# Fitting a minibinder to a DUF6883 protein

A tryptophan sits midway along the stretch of chain that, together with a nearby helix, forms this site on a DUF6883 domain-containing protein from Methylobacterium. Nothing here has been assayed: every structure and every effect on binding is a model's prediction.

Target sequence: MTDGFVAVTWVVEHAKITRYLLDLSHKEGGSKAKYLLALGFTPDDPETLASALVRHALAHMPGRHVDPPIGLRRVIFEGETETPDGRSLSICAVWELTTLTEIRLITVVPLTK

Starting 80-residue binder: GLPFKLKEIGKNKYEVIDPKQKDPSIRYVFVIEGNKLYLFPFDNKKKETRAQVIIYKKPMTKKEIEEGMKELYSEALKNQ

Predicted structure:
């Protein structure tokens, strides 16, 4: 009957995009911002990167599951997806299972350089 | 069919038009990609993107997509 099922809500906080991932002046995020901005993502439209990250994760299921000694289970997705302008988004995305039904983006690491 | 209307806003990308929707600050956008149906409730109040997805095991029929859209949207409204 039902061929698909949604078990988990995928959550990306917009502040993580605008104040970290796309913020060139961020101490730890500046190199990530250089990469992501060059691919056509912009901080005035955080929804575009957020949706791209969810689609990236689903394209690379089941991901690598990690149980850290402190904190919640993480799921790591590595690989490529297509950018808004037809280029390749090549990243390692780290997500955290915050509840039984919710997974939240922690960070993105470019796989090139 | 559907208890709401869809406005195509891009290739395989549809915004929900629902006059009965109680909170206009939330935009609901369906995306179809391969065997996946996504619903993105873009919520300005929470300043986050919250997505749900149905992954189909076989090629999706129009009826299966419409049933999935009703299920995803109904679930999203419960979480308002």
């Amino acid at each position: 009957m039902t061929d698909g099922f949604v078990a988990v809500t995928w959550v990306v906080e917009h502040a993580k995009i605008t104040r970290y991932l796309l913020d060139l002046s961020h101490k730890e995020g500046g190199s990530k911002a250089k990469y992501l901005l060059a691919l056509g993502f912009t901080p005035d439209d955080p929804e575009t990167l957020a949706s791209a990250l969810v689609r990236h994760a689903l394209a690379h299921m089941p991901g690598r599951h990690v149980d850290p000694p402190i904190g919640l289970r993480r799921v790591i997705f590595e690989g490529e997806t297509e950018t808004p302008d037809g280029r390749s988004l090549s990243i390692c995305a780290v997500w955290e299972l915050t509840t039984l039904t919710e997974i939240r983006l922690i960070t993105v690491v470019p796989l090139t350089k | 069919g559907l208890p709401f209307k869809l406005k195509e806003i891009g290739k395989n990308k549809y915004e929900v038009i629902d006059p009965k929707q109680k909170d206009p600050s939330i935009r609901y956008v369906f995306v179809i990609e391969g065997n996946k149906l996504y619903l993105f409730p873009f919520d300005n109040k929470k300043k986050e993107t919250r997505a749900q997805v149905i992954i189909y095991k076989k090629p999706m029929t129009k009826k299966e997509i419409e049933e999935g859209m009703k299920e995803l949207y109904s679930e999203a409204l419960k979480n308002q």

Each mutant makes replacements in the incumbent, the best binder so far, and they carry forward only if it takes the incumbent's place.

## Mutant 1

Is the binder worse after changing phenylalanine 40 to serine and isoleucine 54 to methionine?

Yes, it is predicted to bind far worse. Phe40 lies against the target helix at Ser51, Val54 and Arg55, packing that small, polar serine loses. Position 54 shifts from target Gly4 to Phe5. The missing ring is the likelier cause, though neither replacement is tested alone.

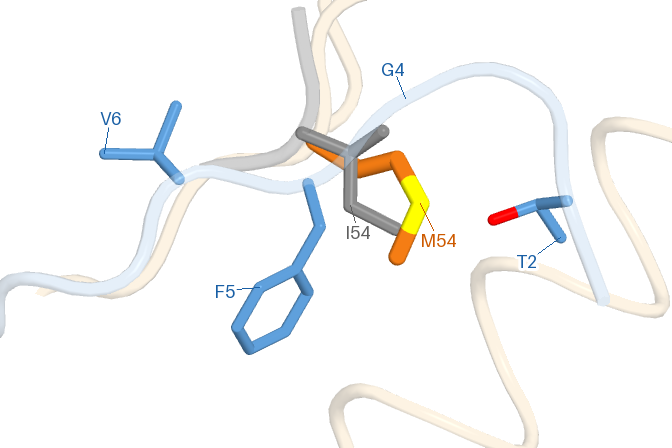
Isoleucine 54 (gray) to methionine (orange), with target Thr2, Gly4, Phe5 and Val6 in blue. Only one of the repeated predictions is pictured each time, with dashes for its possible hydrogen bonds; the description keeps to bonds found in a majority of the models.

## Mutant 2

Does glutamate 33 to glutamine reduce affinity?

Yes, predicted affinity falls. Glu33 forms a salt bridge with target Arg55, which neutral glutamine only grazes, so the charge probably matters.

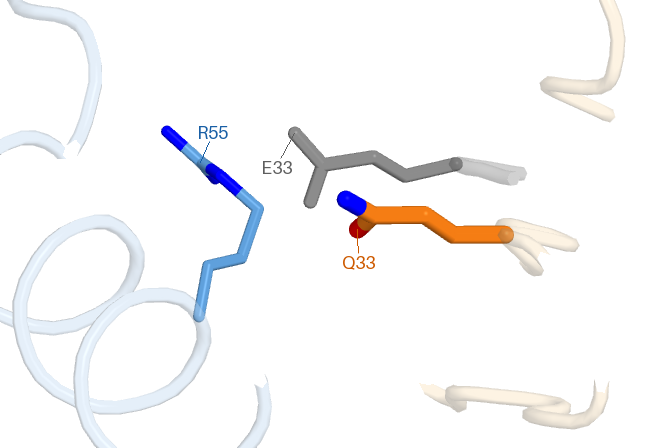
Glutamate 33 to glutamine, beside target Arg55.

## Mutant 3

Should glutamate 48 to valine leave the binder weaker than the incumbent?

No, it is expected to bind better, and becomes the incumbent. On the binder strand that pairs with the target, Glu48 touches target Val11 and bridges to Arg104, whereas valine rests against target Glu13. Valine's preference for strands may outweigh the lost salt bridge.

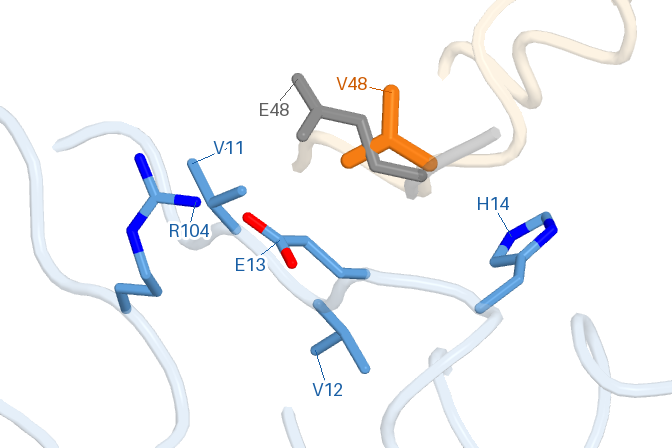
Glutamate 48 to valine, near target Val11, Glu13 and Arg104.

## Mutant 4

Does leucine 72 to phenylalanine improve binding?

No, the prediction is a regression. Neither residue, on the binder's helix, keeps contact with the target. Binder Phe42 loses touch with target Ser51, but the contacts offer no clear explanation.

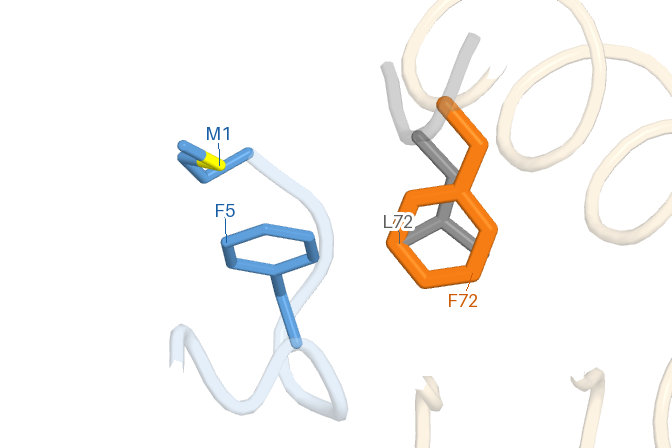
Leucine 72 to phenylalanine, with target Met1 and Phe5.

## Mutant 5

Is the binder worse with arginine 27 to lysine and arginine 50 to histidine?

Yes, modelled binding is worse. Lys27 keeps the salt bridge to target Glu47, and His50 still meets target Thr9 while adding Val11. Binder Phe42 parts from target Ser51, but neither replacement can be singled out.

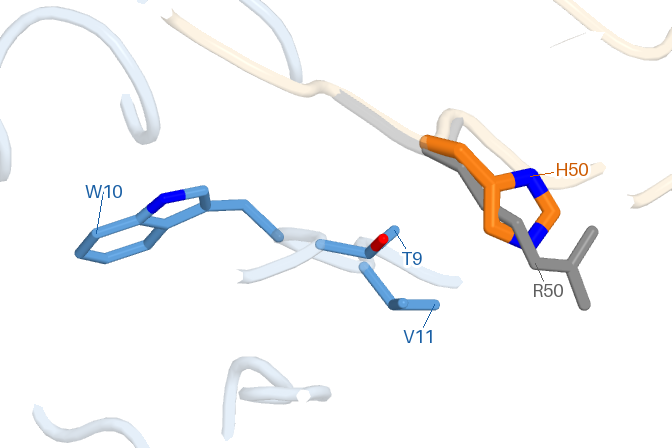
Arginine 50 to histidine, beside target Thr9, Trp10 and Val11.

## Mutant 6

Does phenylalanine 40 to tyrosine lower affinity?

Yes, computed affinity decreases. The ring keeps target Ser51 but loses Val54 and Arg55. The added hydroxyl probably fits poorly against this closely packed part of the helix.

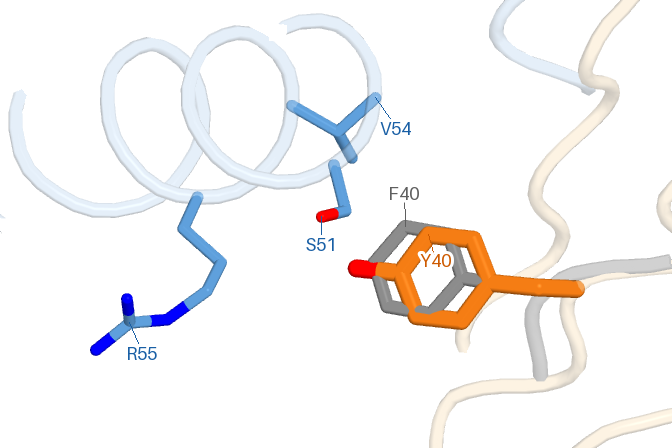
Phenylalanine 40 to tyrosine, with target Ser51, Val54 and Arg55.

## Mutant 7

Should we expect weaker binding from lysine 36 to arginine with valine 48 to glutamate?

Yes, it is predicted to be far weaker. Position 36 still leans on target Leu58, and Glu48 trades target Glu13 for Val11 and Arg104, while binder Arg27 loses its bridge to target Glu47. Undoing the earlier gain at 48 probably explains part of the drop.

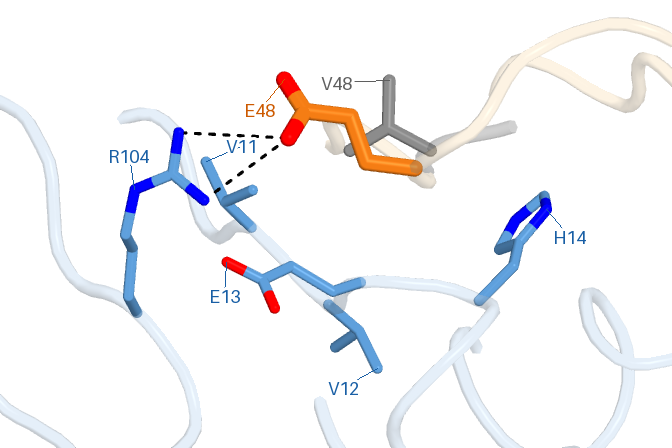
Valine 48 to glutamate, near target Val11, Glu13 and Arg104.

## Mutant 8

Is lysine 47 to arginine an improvement?

No, it is a large predicted regression. Both residues make a backbone hydrogen bond with target His14, but only lysine also lies against it. Arginine's broader tip may fit less well despite the same charge.

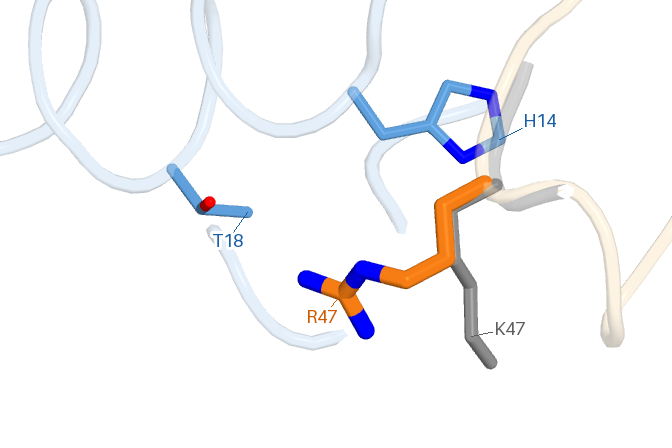
Lysine 47 to arginine, with target His14 and Thr18.

## Mutant 9

Does arginine 27 to glutamine make a worse binder?

Yes, far worse by prediction. Arg27 pairs with target Glu47, and with glutamine the binder cannot be placed reliably. Losing the positive charge plausibly removes an anchor.

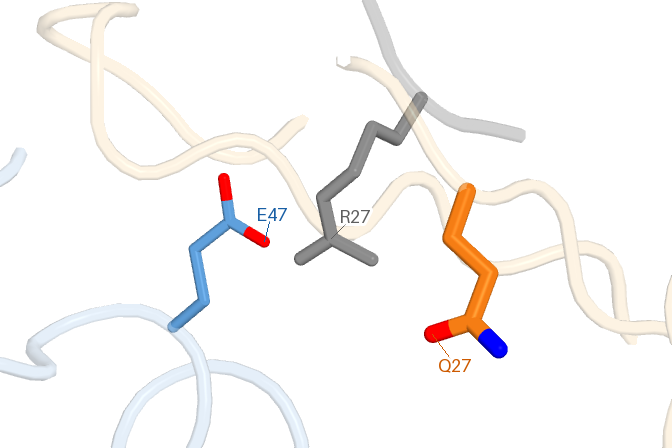
Arginine 27 to glutamine, with target Glu47.

## Mutant 10

Does glutamine 52 to isoleucine reduce affinity?

No, predicted affinity rises, and this mutant becomes the incumbent. Isoleucine gives up glutamine's hydrogen bond to target Thr9 but stays packed against it. Like Val48, it branches close to the backbone, which may steady the pairing strand.

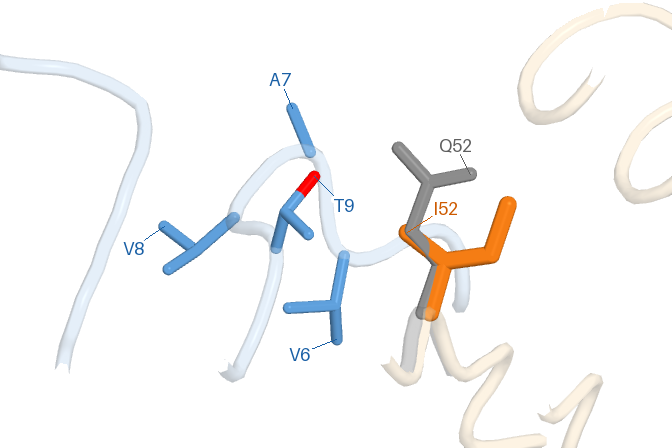
Glutamine 52 to isoleucine, alongside target Val6 through Thr9.

## Mutant 11

Should alanine 51 to methionine with leucine 72 to tyrosine weaken binding?

Yes, binding is expected to be much worse. Met51 retains alanine's backbone bond to target Trp10 and contact with Val54, and Tyr72 newly reaches target Phe5 and Ala7. However, binder Arg27, Tyr38 and Phe40 each lose a contact with the target helix. Methionine may crowd them, though Tyr72 could contribute.

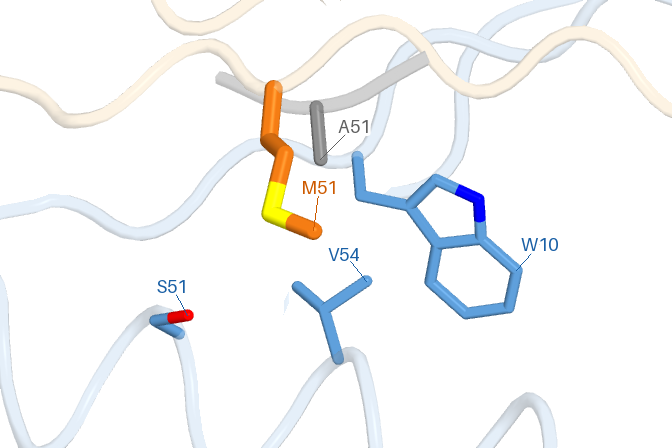
Alanine 51 to methionine, among target Trp10, Ser51 and Val54.

## Mutant 12

Does glutamate 71 to isoleucine improve binding?

No, predicted binding is about level, so the incumbent stays. From the binder's helix, isoleucine settles against target Phe5, which glutamate only brushes, but this hydrophobic contact apparently adds little.

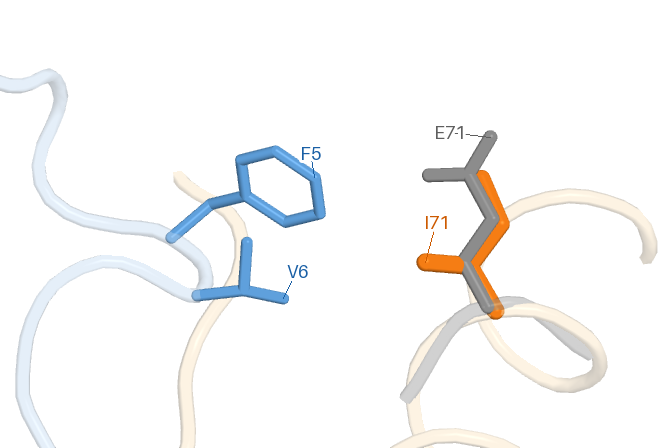
Glutamate 71 to isoleucine, near target Phe5 and Val6.

## Mutant 13

Is the binder worse after glutamate 33 to tryptophan?

Yes, it is predicted to bind far worse, and no trustworthy arrangement emerges. Tryptophan cannot replace the salt bridge to target Arg55, and its bulk may explain why it costs more than glutamine.

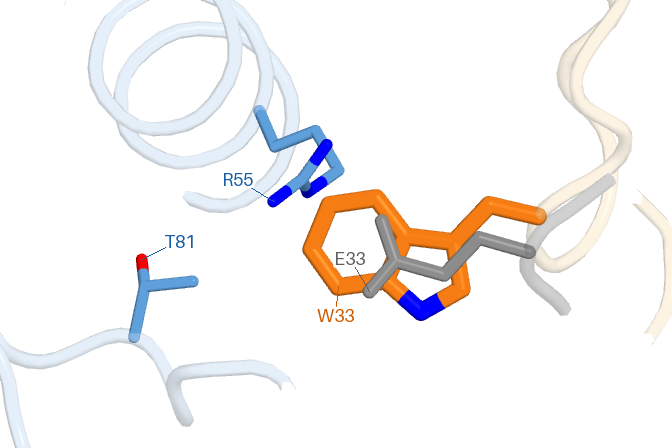
Glutamate 33 to tryptophan, with target Arg55 and Thr81.

## Mutant 14

Does lysine 13 to glutamate cost affinity?

Yes, modelled affinity drops. Binder Lys13 has no lasting target contact, whereas glutamate bridges to target Arg55. Meanwhile binder Glu33 and Arg27 lose their bridges, suggesting that the newcomer competes with a better pairing.

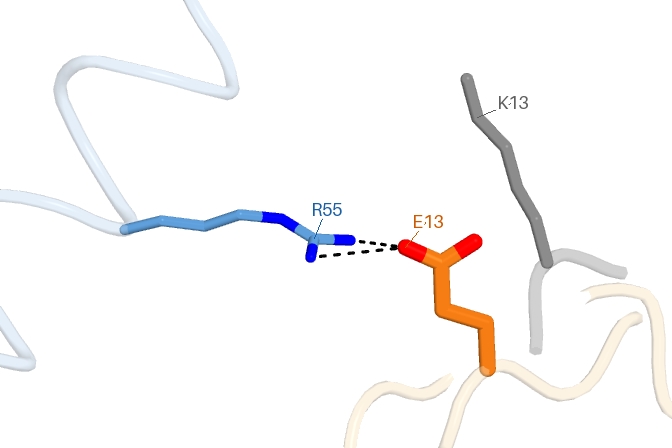
Lysine 13 to glutamate, beside target Arg55.

## Mutant 15

Should proline 41 to valine with glutamate 71 to isoleucine bind worse than the incumbent?

No, it is expected to bind better, and both replacements carry forward. Neither new residue holds a target contact. Since Ile71 alone makes little difference, the gain probably depends on Val41, alone or in combination. Replacing proline restores a backbone hydrogen-bond donor and may regularize the strand bearing binder Phe40 and Phe42.

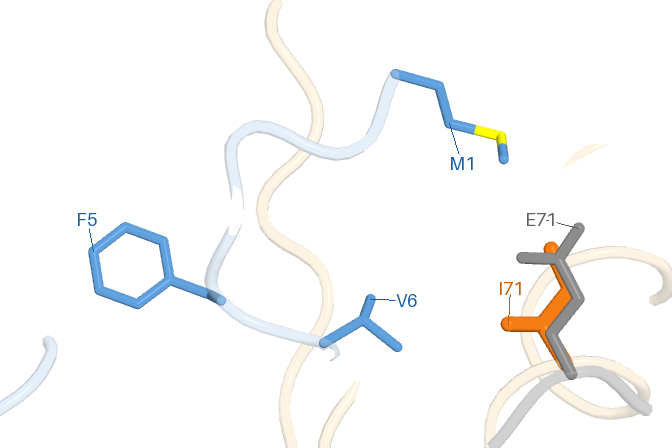
Glutamate 71 to isoleucine, with target Met1, Phe5 and Val6.

## Mutant 16

Is isoleucine 55 to valine an improvement?

No, computed binding is much the same, and Ile55 stays. The shorter valine only skims target Leu58, where isoleucine packs. A new contact between binder Leu72 and target Phe5 may compensate.

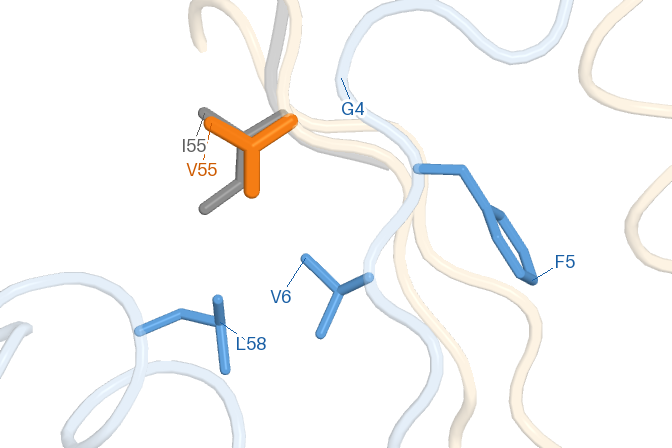
Isoleucine 55 to valine, near target Gly4, Phe5, Val6 and Leu58.

## Mutant 17

Is the binder worse after glutamate 75 to leucine?

No, it is predicted to bind about the same, and the incumbent remains. Neither side chain at this helix position engages the target steadily, which probably explains the indifference.

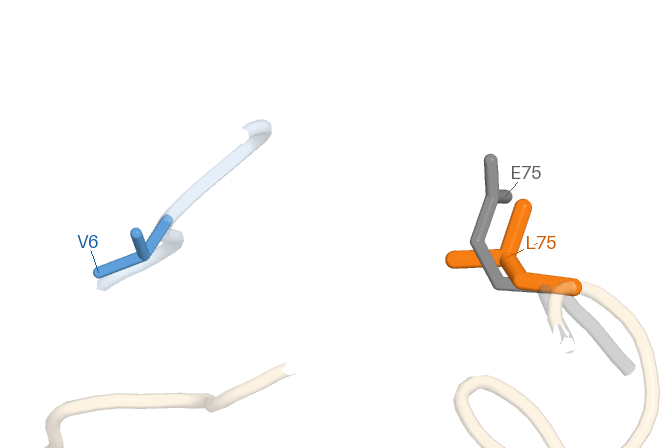
Glutamate 75 to leucine, with target Val6.

## Mutant 18

Does tyrosine 38 to tryptophan reduce affinity?

Yes, predicted affinity declines. Tyr38 spans target Val54, Arg55 and Leu58, while tryptophan misses Arg55. The larger ring seems a poorer match for this surface.

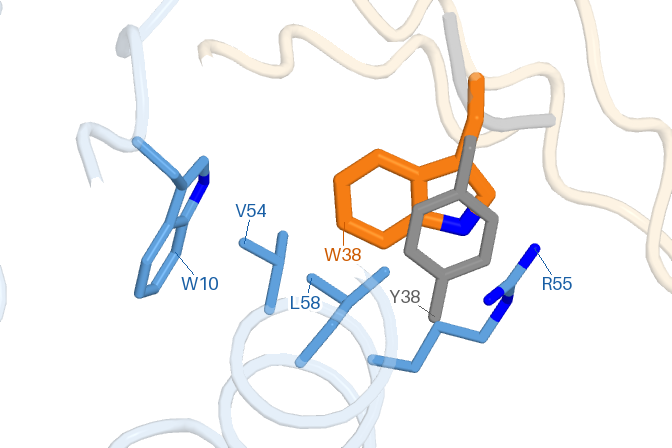
Tyrosine 38 to tryptophan, among target Trp10, Val54, Arg55 and Leu58.

## Mutant 19

Should phenylalanine 40 to glutamine with alanine 51 to leucine weaken binding?

Yes, a large loss is predicted. Gln40 exchanges the ring's broad packing for a hydrogen bond to target Ser51. Leu51 keeps alanine's contacts and also reaches Ser51, while binder Lys36 and Tyr38 lose target Leu58 and Val54, respectively. Lost packing and crowding could both contribute.

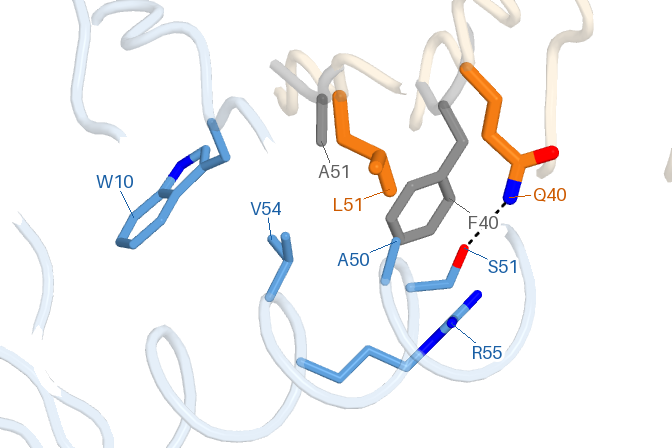
Alanine 51 to leucine and phenylalanine 40 to glutamine, with target Trp10, Ser51, Val54 and Arg55.

## What does this target want from a binder?

The best design is mutant 15, predicted to bind far better than the start and with a confidently modelled interface. It carries proline 41 to valine, glutamate 48 to valine, glutamine 52 to isoleucine and glutamate 71 to isoleucine.

Final sequence: GLPFKLKEIGKNKYEVIDPKQKDPSIRYVFVIEGNKLYLFVFDNKKKVTRAIVIIYKKPMTKKEIEEGMKILYSEALKNQ

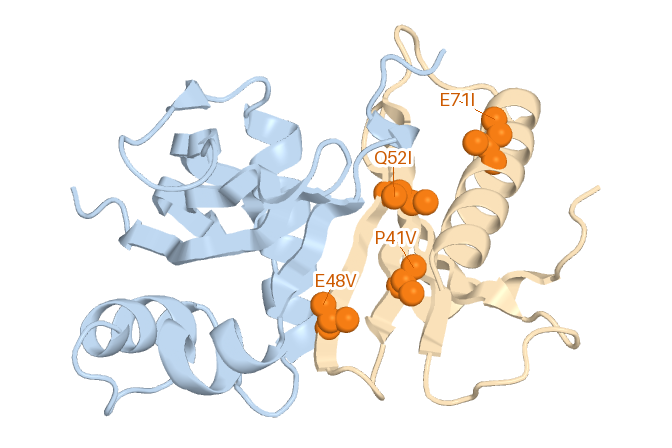
The final complex, with the target pale blue, the binder pale orange and side chains that differ from the start as orange spheres.

The predictions favor a binder strand whose Lys47, Thr49, Ala51 and Val53 make backbone hydrogen bonds with target His14, Val12, Trp10 and Val6, respectively. Strand-loving valine at binder position 48 and isoleucine at 52 help, as valine at 41 probably does.

Against the target helix, they favor binder Tyr38 and Phe40 over target Val54 and its neighbors, with binder Lys36, Val53 and Ile55 around target Leu58. Two salt bridges complete this face: binder Arg27 to target Glu47, and binder Glu33 to target Arg55.

On the binder, the predictions discourage neutralizing either charge, adding a rival acid at 13, altering the rings at 38 and 40, or putting arginine at 47. Bulk at 51 looks unfavorable too, though it is seen only in double mutants, and both mutants with a ring at 72 fare worse. Extra hydrophobicity at 71 or 75 alone brings no predicted gain.